# Nanobody mutations against a winged helix-turn-helix protein

The target is a winged helix-turn-helix domain-containing protein from Pasteurellaceae.

Target sequence: MKNVNQNEKTSQTQNNRILHYLQTGNRLTSLDALRLFGCMRLSARIYDLKERGYLIEDEFVHDEQTGKSYKAYFMRDSV

Starting nanobody, numbered sequentially along the chain: ELQLVESGGGLVQAGGSLTVSCAASGRTISDFFMGWSRQAPGKERELVAGIISETDTYYADSVKGRFTISRDNAKNTLYLQMNSLKPEDTAMYYCAALPFHLVDGDFDEDDFYWGQGTQVTVSG

This is the structural model for those sequences.
Amino acid sequence: MKNVNQNEKTSQTQNNRILHYLQTGNRLTSLDALRLFGCMRLSARIYDLKERGYLIEDEFVHDEQTGKSYKAYFMRDSV
Amino acid sequence: ELQLVESGGGLVQAGGSLTVSCAASGRTISDFFMGWSRQAPGKERELVAGIISETDTYYADSVKGRFTISRDNAKNTLYLQMNSLKPEDTAMYYCAALPFHLVDGDFDEDDFYWGQGTQVTVSG
């Protein structure tokens, strides 16, 4: 029947790649996640990672050139 | 309003090839991120290919080297060429579009335009 969870490899791969990207000091936006990882639901992946205990922060970035505001995720450097 | 209609699905033998098409109307696809997602029974929808720009494409690892995404702006049509098909490629294939003005901001799956899908069935 039906455990959609049986496709966990795709979600796990996205979660792991996103985690690694953030852990190396990169900021991640929805466009970055789409471009790099094919992720169409970044907030769900961030939620998954937070549930695993990772400390992921976000900030709203306002782009003066486009007038748009968007969320960028990051992990704070402990130093 | 953008409308997306997929076609070209069907039954094909393992190892075979198939091209699916997505005809767009109402707006020009050059203004959109365009992509193909698929969903097999009991599985999550998965983006398999996307055109972010003329030179910037995405392919899922499961299809890389076998699938090729392309578009014809004059025909306002998106294509997915699928080669070396496997039974695990069996799925409903959906055309997806995101306006570029949303790409610079926050978005999720609900911000995309979706077609109704075309079924691809690969028998071994």

All structures and binding effects here are computed predictions, with no experimental measurements behind them.

## 1. H101E

Problem: The starting nanobody is the first template, the best design so far. Its CDR3 residue His101 hydrogen-bonds through its backbone to target Lys68. Does H101E improve predicted binding, or is it a liability?

Solution: Neither; it is predicted to be neutral, and the template stays. Glu101 makes no lasting contact with the target, so a negative charge near a lysine does not guarantee a salt bridge.

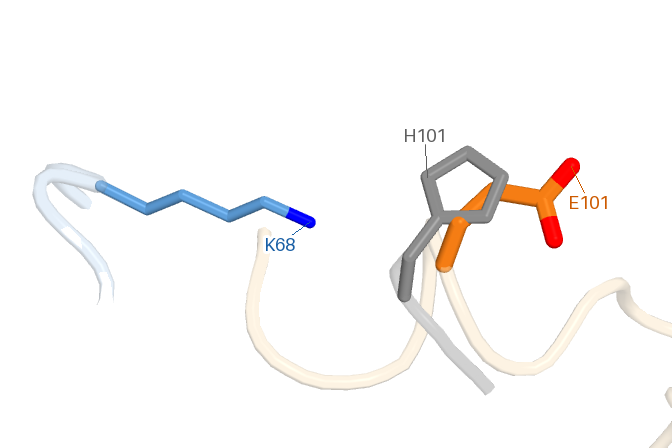
H101E beside target Lys68, with the old side chain in gray, the new one in orange and the target in blue. The close-ups each come from a single predicted structure, whose polar contacts are dashed; the text goes by what most predictions agree on, which may be fewer bonds.

## 2. H101L

Problem: H101L puts a hydrophobic side chain at the same position by target Lys68. Is it true, as a colleague thinks, that this candidate is predicted to bind more poorly than the template?

Solution: No, predicted binding is comparable, and His101 stays. Leu101 only grazes the lysine, suggesting that neither the histidine ring nor the backbone bond contributes much.

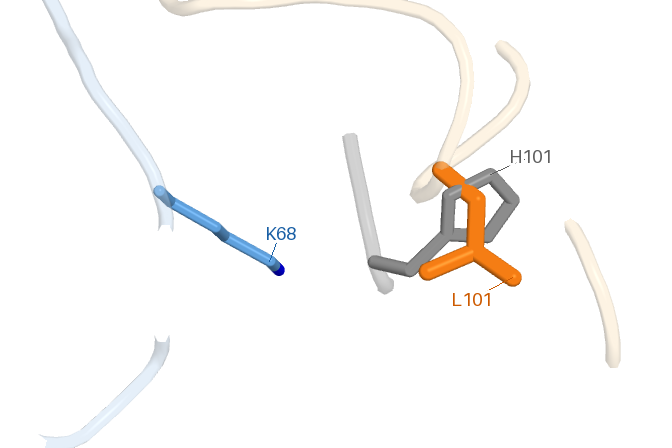
H101L beside target Lys68.

## 3. L102W

Problem: Leu102 in CDR3 lightly brushes target Lys68. Does the bulkier L102W make the nanobody a weaker binder in the model?

Solution: No, modelled binding is essentially unchanged, so Leu102 remains. Binder Asp106 gains a hydrogen bond to target Ser30, but Trp102 finds no steady partner, so its extra surface probably goes unused.

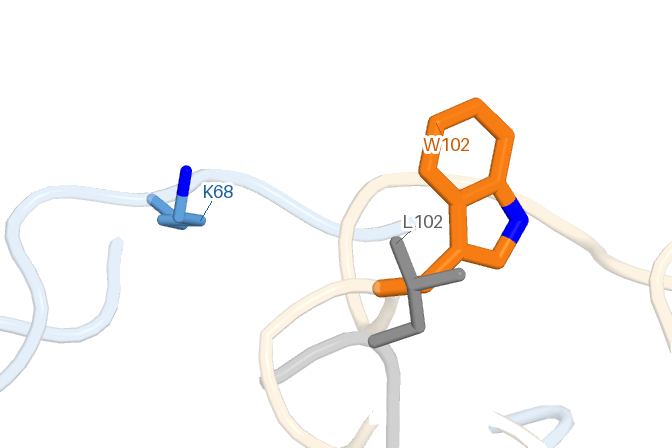
L102W near target Lys68.

## 4. I52F

Problem: Ile52 in CDR2 rests against Arg35, on a target helix. Is predicted binding better after I52F, or not?

Solution: Better, yes, and this candidate becomes the template. Phe52 keeps the arginine contact and also reaches target Leu31 and Leu34. The broad ring probably covers hydrophobic surface that isoleucine leaves open. Elsewhere, framework residues Lys43 and Glu44 gain backbone hydrogen bonds to target Asn7.

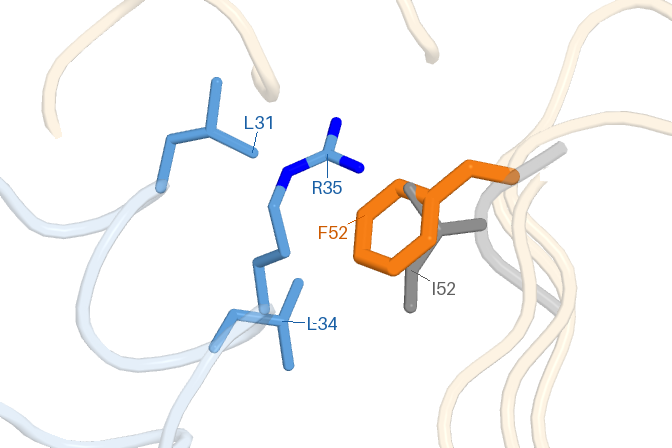
I52F with target Leu31, Leu34 and Arg35.

## 5. Y58L

Problem: Tyr58 in CDR2 lies against target Phe37 and Gly38. Hypothetically, would Y58L make predicted binding worse or better?

Solution: Neither better nor worse, and Tyr58 is kept. Leu58 only skims target Leu34 and Arg35, and binder Phe52 loses its contact with that leucine. A new salt bridge from framework Glu44 to target Arg45 may offset the lost packing.

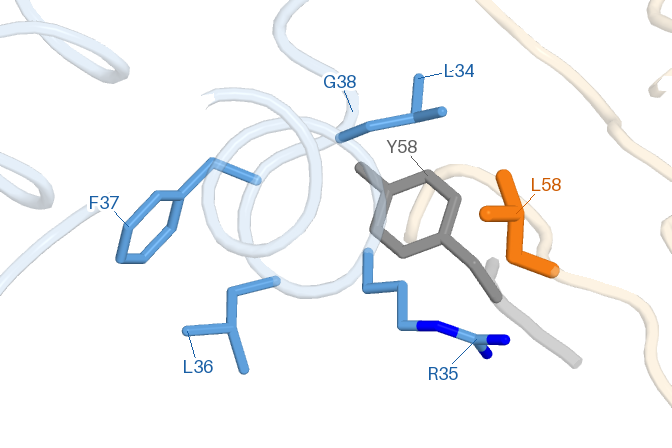
Y58L with the target stretch from Leu34 to Gly38.

## 6. F112M

Problem: Phe112 in CDR3 sits against Met40, a target loop residue also contacted by framework Leu47 and Trp114. True or false: F112M strengthens predicted binding.

Solution: False; predicted binding gets weaker, and Phe112 stays. Met112 still meets the target methionine, and binder Glu109 adds packing there, so the contacts alone do not explain the loss. A rigid ring may enclose it better than a flexible chain does.

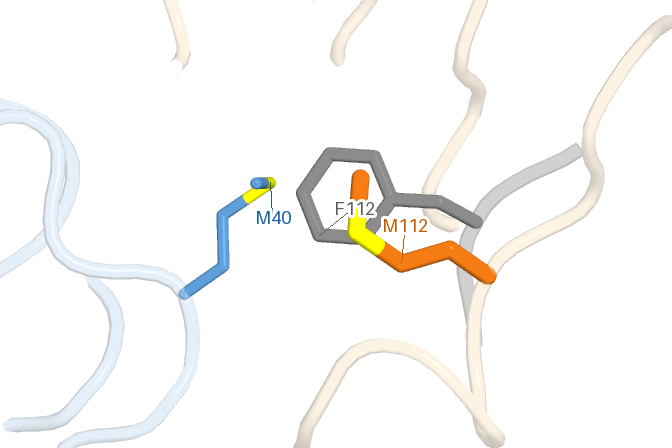
F112M beside target Met40.

## 7. A96Y

Problem: Ala96, at the base of CDR3, just reaches target Met40. Does A96Y improve predicted binding, or is it a liability?

Solution: It is a large predicted liability and is dropped. Tyr96 has no stable target contact, and the nanobody shifts on the target. Binder Phe33 leaves target Leu34, while binder Asp106 picks up target Tyr73. The likely cause is a ring too large for the space that alanine occupies.

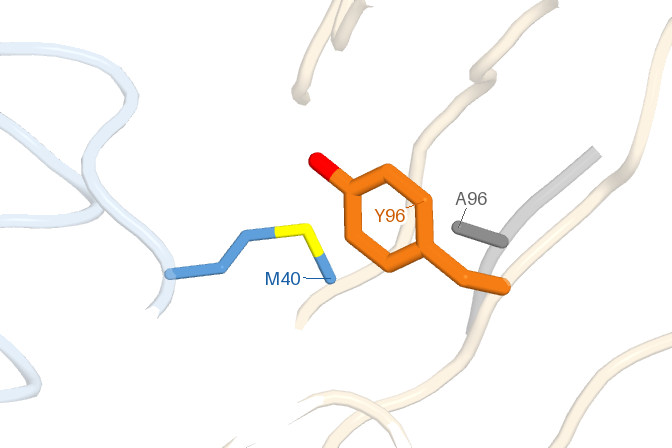
A96Y near target Met40.

## 8. G105I

Problem: Gly105 in CDR3 has glancing contact with target Ser30 and Tyr70. A colleague expects the G105I candidate to bind more poorly than the template. Does the prediction agree?

Solution: No, computed binding is comparable, and Gly105 remains. Ile105 only brushes those residues and target Ser69, apparently burying little of its added surface. The framework trades its contacts with target Asn7 for one with Lys9.

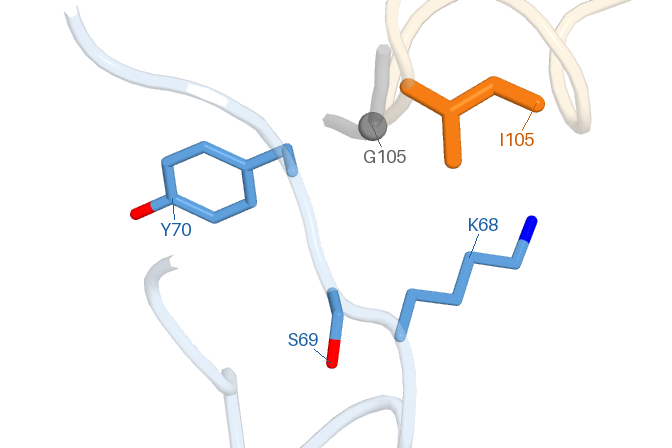
G105I with target Lys68, Ser69 and Tyr70.

## 9. D106I

Problem: Asp106 in CDR3 leans on Tyr70, in a target strand. Does removing its charge with D106I weaken predicted binding?

Solution: No, predicted binding is about the same, and the template stands. Ile106 lies against target Lys71 instead, and the framework contacts with target Asn7 disappear. One strand contact seems to substitute for another, with little need for the charge.

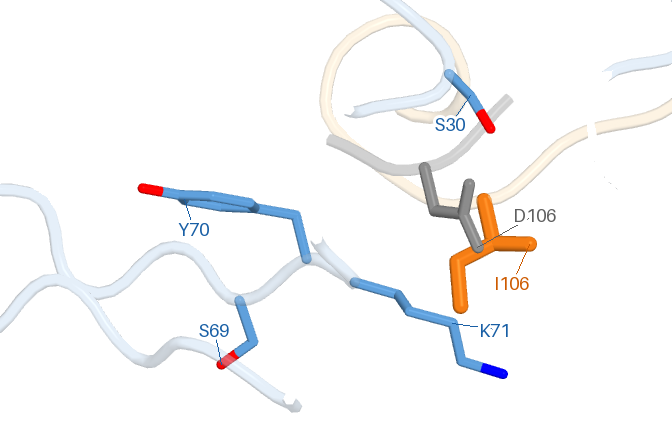
D106I with target Ser30, Ser69, Tyr70 and Lys71.

## 10. F107H

Problem: Phe107 in CDR3 covers target Ser30, Leu31 and Leu34, and its backbone hydrogen-bonds to the serine. Is modelled binding better after F107H, or not?

Solution: Not better; it is essentially unchanged in the model, so Phe107 stays. His107 still meets Ser30 and Leu34 but loses Leu31 and the hydrogen bond. Binder Val103 also leaves target Leu31, and binder Glu109 loses a salt bridge to target Arg41. The smaller ring may preserve the packing that matters most.

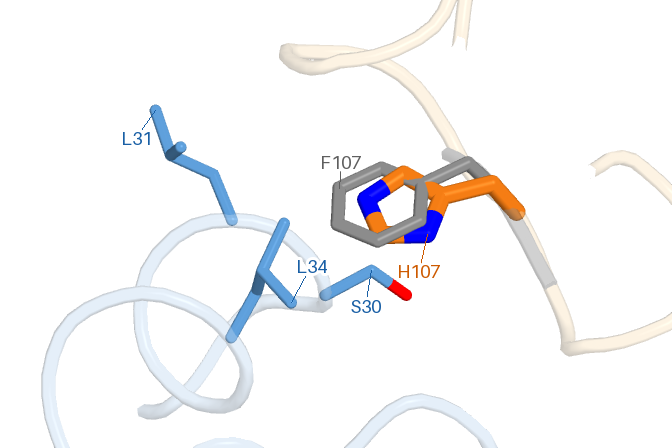
F107H with target Ser30, Leu31 and Leu34.

## 11. F33L

Problem: Phe33 in CDR1 presses against target Leu34. Would F33L, still hydrophobic but no longer aromatic, be expected to make binding worse or better?

Solution: Worse, by prediction, and Phe33 is retained. Leu33 still touches the target leucine but probably fills the space beside it less fully. The framework contacts with target Asn7 also vanish, though that happens in neutral candidates too.

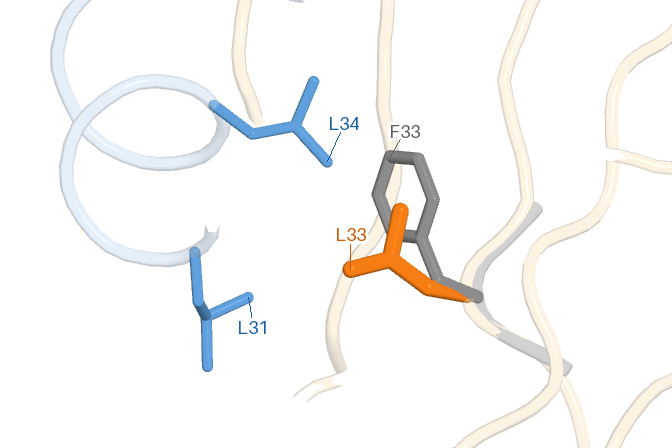
F33L with target Leu31 and Leu34.

## 12. D56G

Problem: Asp56 in CDR2 forms a salt bridge with target Arg35. True or false: D56G strengthens computed binding.

Solution: False; computed binding gets weaker, so Asp56 stays. Gly56 has no side chain to pair with the arginine and makes no persistent target contact. The missing charge pair is the likeliest cause, although glycine may also loosen the loop.

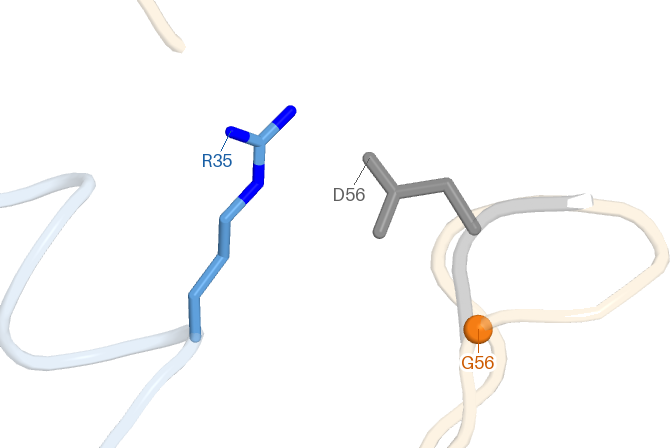
D56G beside target Arg35.

## 13. F107W

Problem: F107W enlarges the CDR3 ring that lies over target Ser30, Leu31 and Leu34. Does it improve predicted binding, or is it a liability?

Solution: Neither; the prediction is neutral, and the template holds. Trp107 keeps Ser30 and Leu34 but exchanges Leu31 for target Met40, while binder Glu109 loses its salt bridge to target Arg41. As with histidine, a ring over the serine and Leu34 appears sufficient.

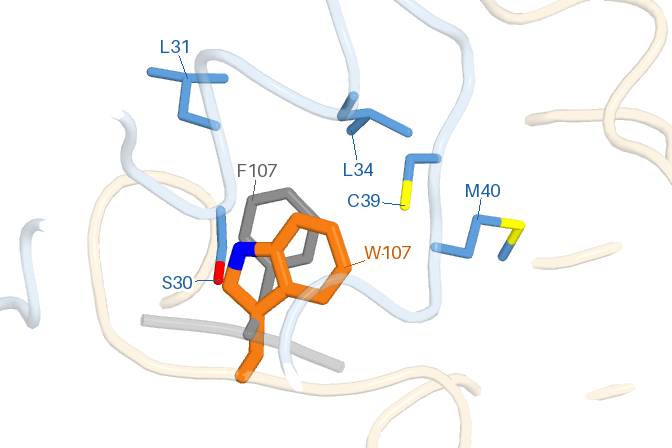
F107W with target Ser30, Leu31, Leu34, Cys39 and Met40.

## 14. V103L

Problem: Val103 in CDR3 contacts target Leu31. Is a colleague correct that the V103L candidate is predicted to bind more poorly than the template?

Solution: No, it is predicted to bind more strongly, and V103L joins I52F in the template. Leu103 has the same partner, and its longer side chain may fit against it more snugly. The framework also adjusts, releasing target Asn7 as its Glu44 meets target Lys9 and the backbone of Thr10, so the source of the gain is uncertain.

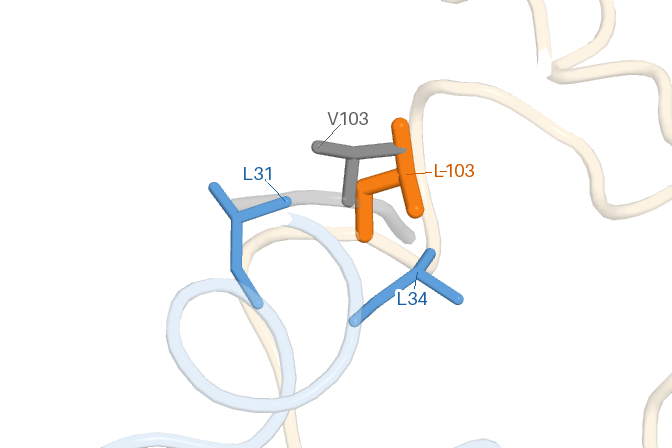
V103L with target Leu31 and Leu34.

## 15. D108R

Problem: Asp108 in CDR3 lies at the fringe of target Met40, Arg41 and Ser43. Does the charge reversal D108R make the nanobody a weaker binder in the model?

Solution: Yes, weaker in the model, and Asp108 is kept. Arg108 retains only a faint contact with Met40, and repulsion from target Arg41 is a plausible cause. Other contacts rearrange: binder Glu44 loses target Lys9 and Thr10, and binder His101 loses its bond to target Lys68.

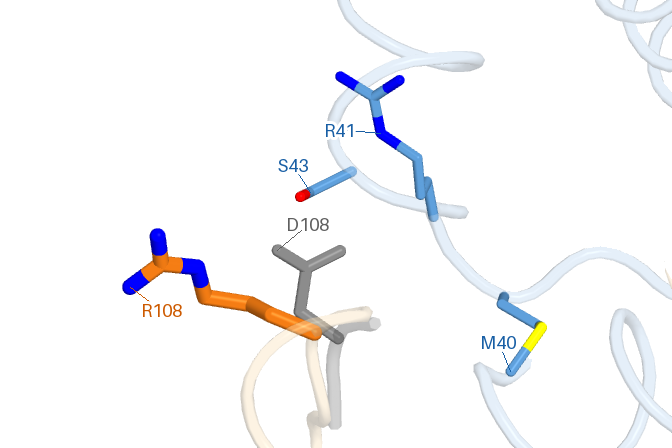
D108R with target Met40, Arg41 and Ser43.

## 16. E109D

Problem: Glu109 in CDR3 shares a backbone-to-backbone hydrogen bond with target Met40 and lies along target Arg41. Is predicted binding better after E109D, or not?

Solution: Not better; the prediction is about level, and Glu109 remains. Asp109 keeps both contacts and adds a salt bridge to the arginine, which binder Asp108 now also rests against. The shared backbone bond and negative charge may matter more than side-chain length.

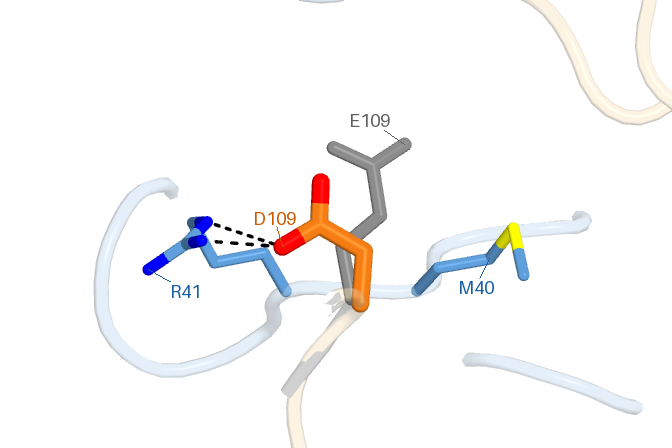
E109D with target Met40 and Arg41.

## 17. D56E

Problem: D56E lengthens the acidic CDR2 side chain that pairs with target Arg35. Hypothetically, would it make computed binding worse or better?

Solution: Neither better nor worse, so the template keeps Asp56. Glu56 preserves the salt bridge and adds packing against the arginine. Set beside the glycine result, this suggests that the charge pair counts and either acid can supply it.

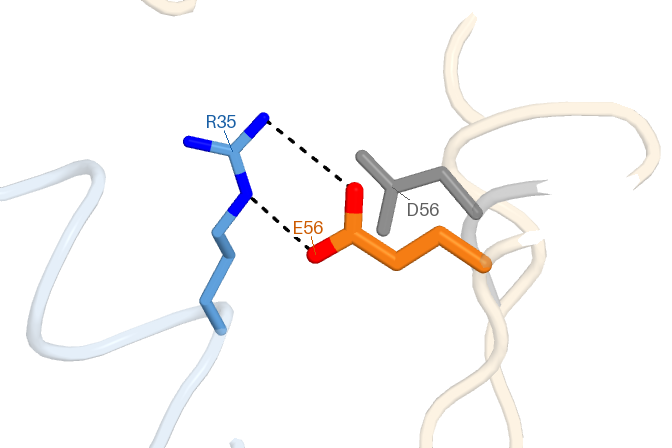
D56E beside target Arg35.

## 18. H101E

Problem: In the template carrying I52F/V103L, the backbone of CDR3 residue His101 still bonds to target Lys68. True or false: H101E strengthens predicted binding in this setting.

Solution: False; predicted binding is essentially unchanged, and His101 stays. This time Glu101 keeps the backbone bond. The outcome is the same with or without it, which suggests that this position carries little weight.

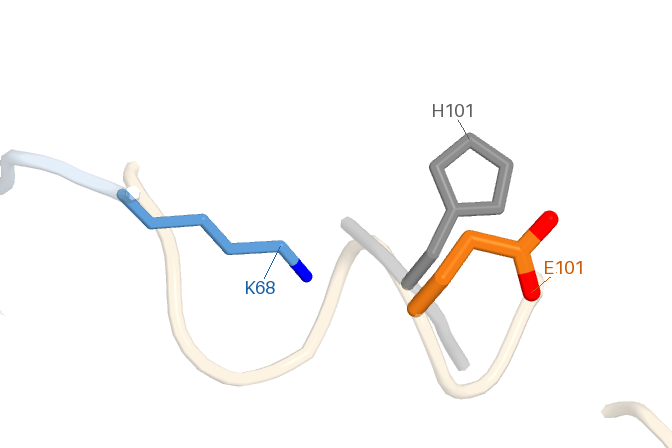
H101E on the I52F/V103L template, beside target Lys68.

## 19. D104P

Problem: Asp104 in CDR3 makes only slight contact with target Leu31, Thr66 and Tyr70. Does D104P improve predicted binding, or is it a liability?

Solution: It improves predicted binding and is carried forward. Pro104 nestles against target Asp63, Thr66 and Tyr70, and binder Phe52 renews its contact with target Leu31. Proline may help by stiffening the loop, offering a nonpolar ring to the tyrosine and removing a negative charge near Asp63.

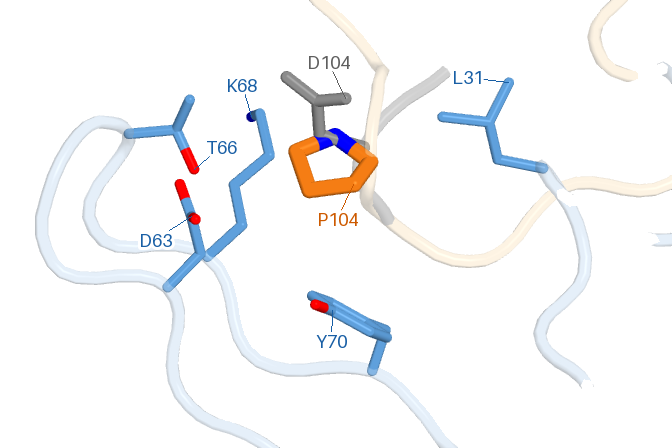
D104P with target Leu31, Asp63, Thr66, Lys68 and Tyr70.

## What the predictions favor

The best design overall is I52F/V103L/D104P. It is predicted to bind far better than the starting nanobody, and its interface is modelled with confidence.

Final sequence: ELQLVESGGGLVQAGGSLTVSCAASGRTISDFFMGWSRQAPGKERELVAGIFSETDTYYADSVKGRFTISRDNAKNTLYLQMNSLKPEDTAMYYCAALPFHLLPGDFDEDDFYWGQGTQVTVSG

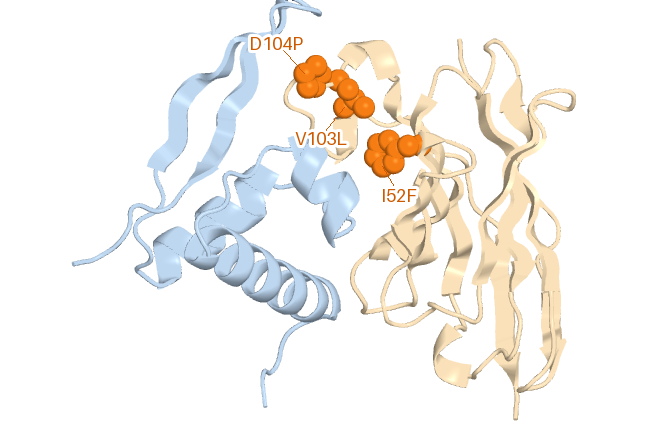
The final complex, with the target in pale blue, the binder in pale orange and the I52F/V103L/D104P side chains as orange spheres.

The predictions favor generous hydrophobic cover for target Leu31 and Leu34: phenylalanine at binder positions 33 and 52, and leucine at 103. At 107, phenylalanine, histidine and tryptophan serve about equally. Around target Met40, they favor aromatic Phe112, which sits alongside the binder's untested Leu47 and Trp114. Against target Asp63, Thr66 and Tyr70, proline at binder position 104 does better than aspartate.

Acidic residues suit the target's arginines. Either aspartate or glutamate works at binder position 56, facing Arg35, and at 109, facing Arg41. Binder positions 58, 101, 102, 105 and 106 tolerate the mutations tried but gain nothing from them.

The changes to avoid, on these predictions, are a bulky ring at binder position 96 above all, then a positive charge at 108, loss of the acid at 56, and nonaromatic replacements for Phe33 or Phe112.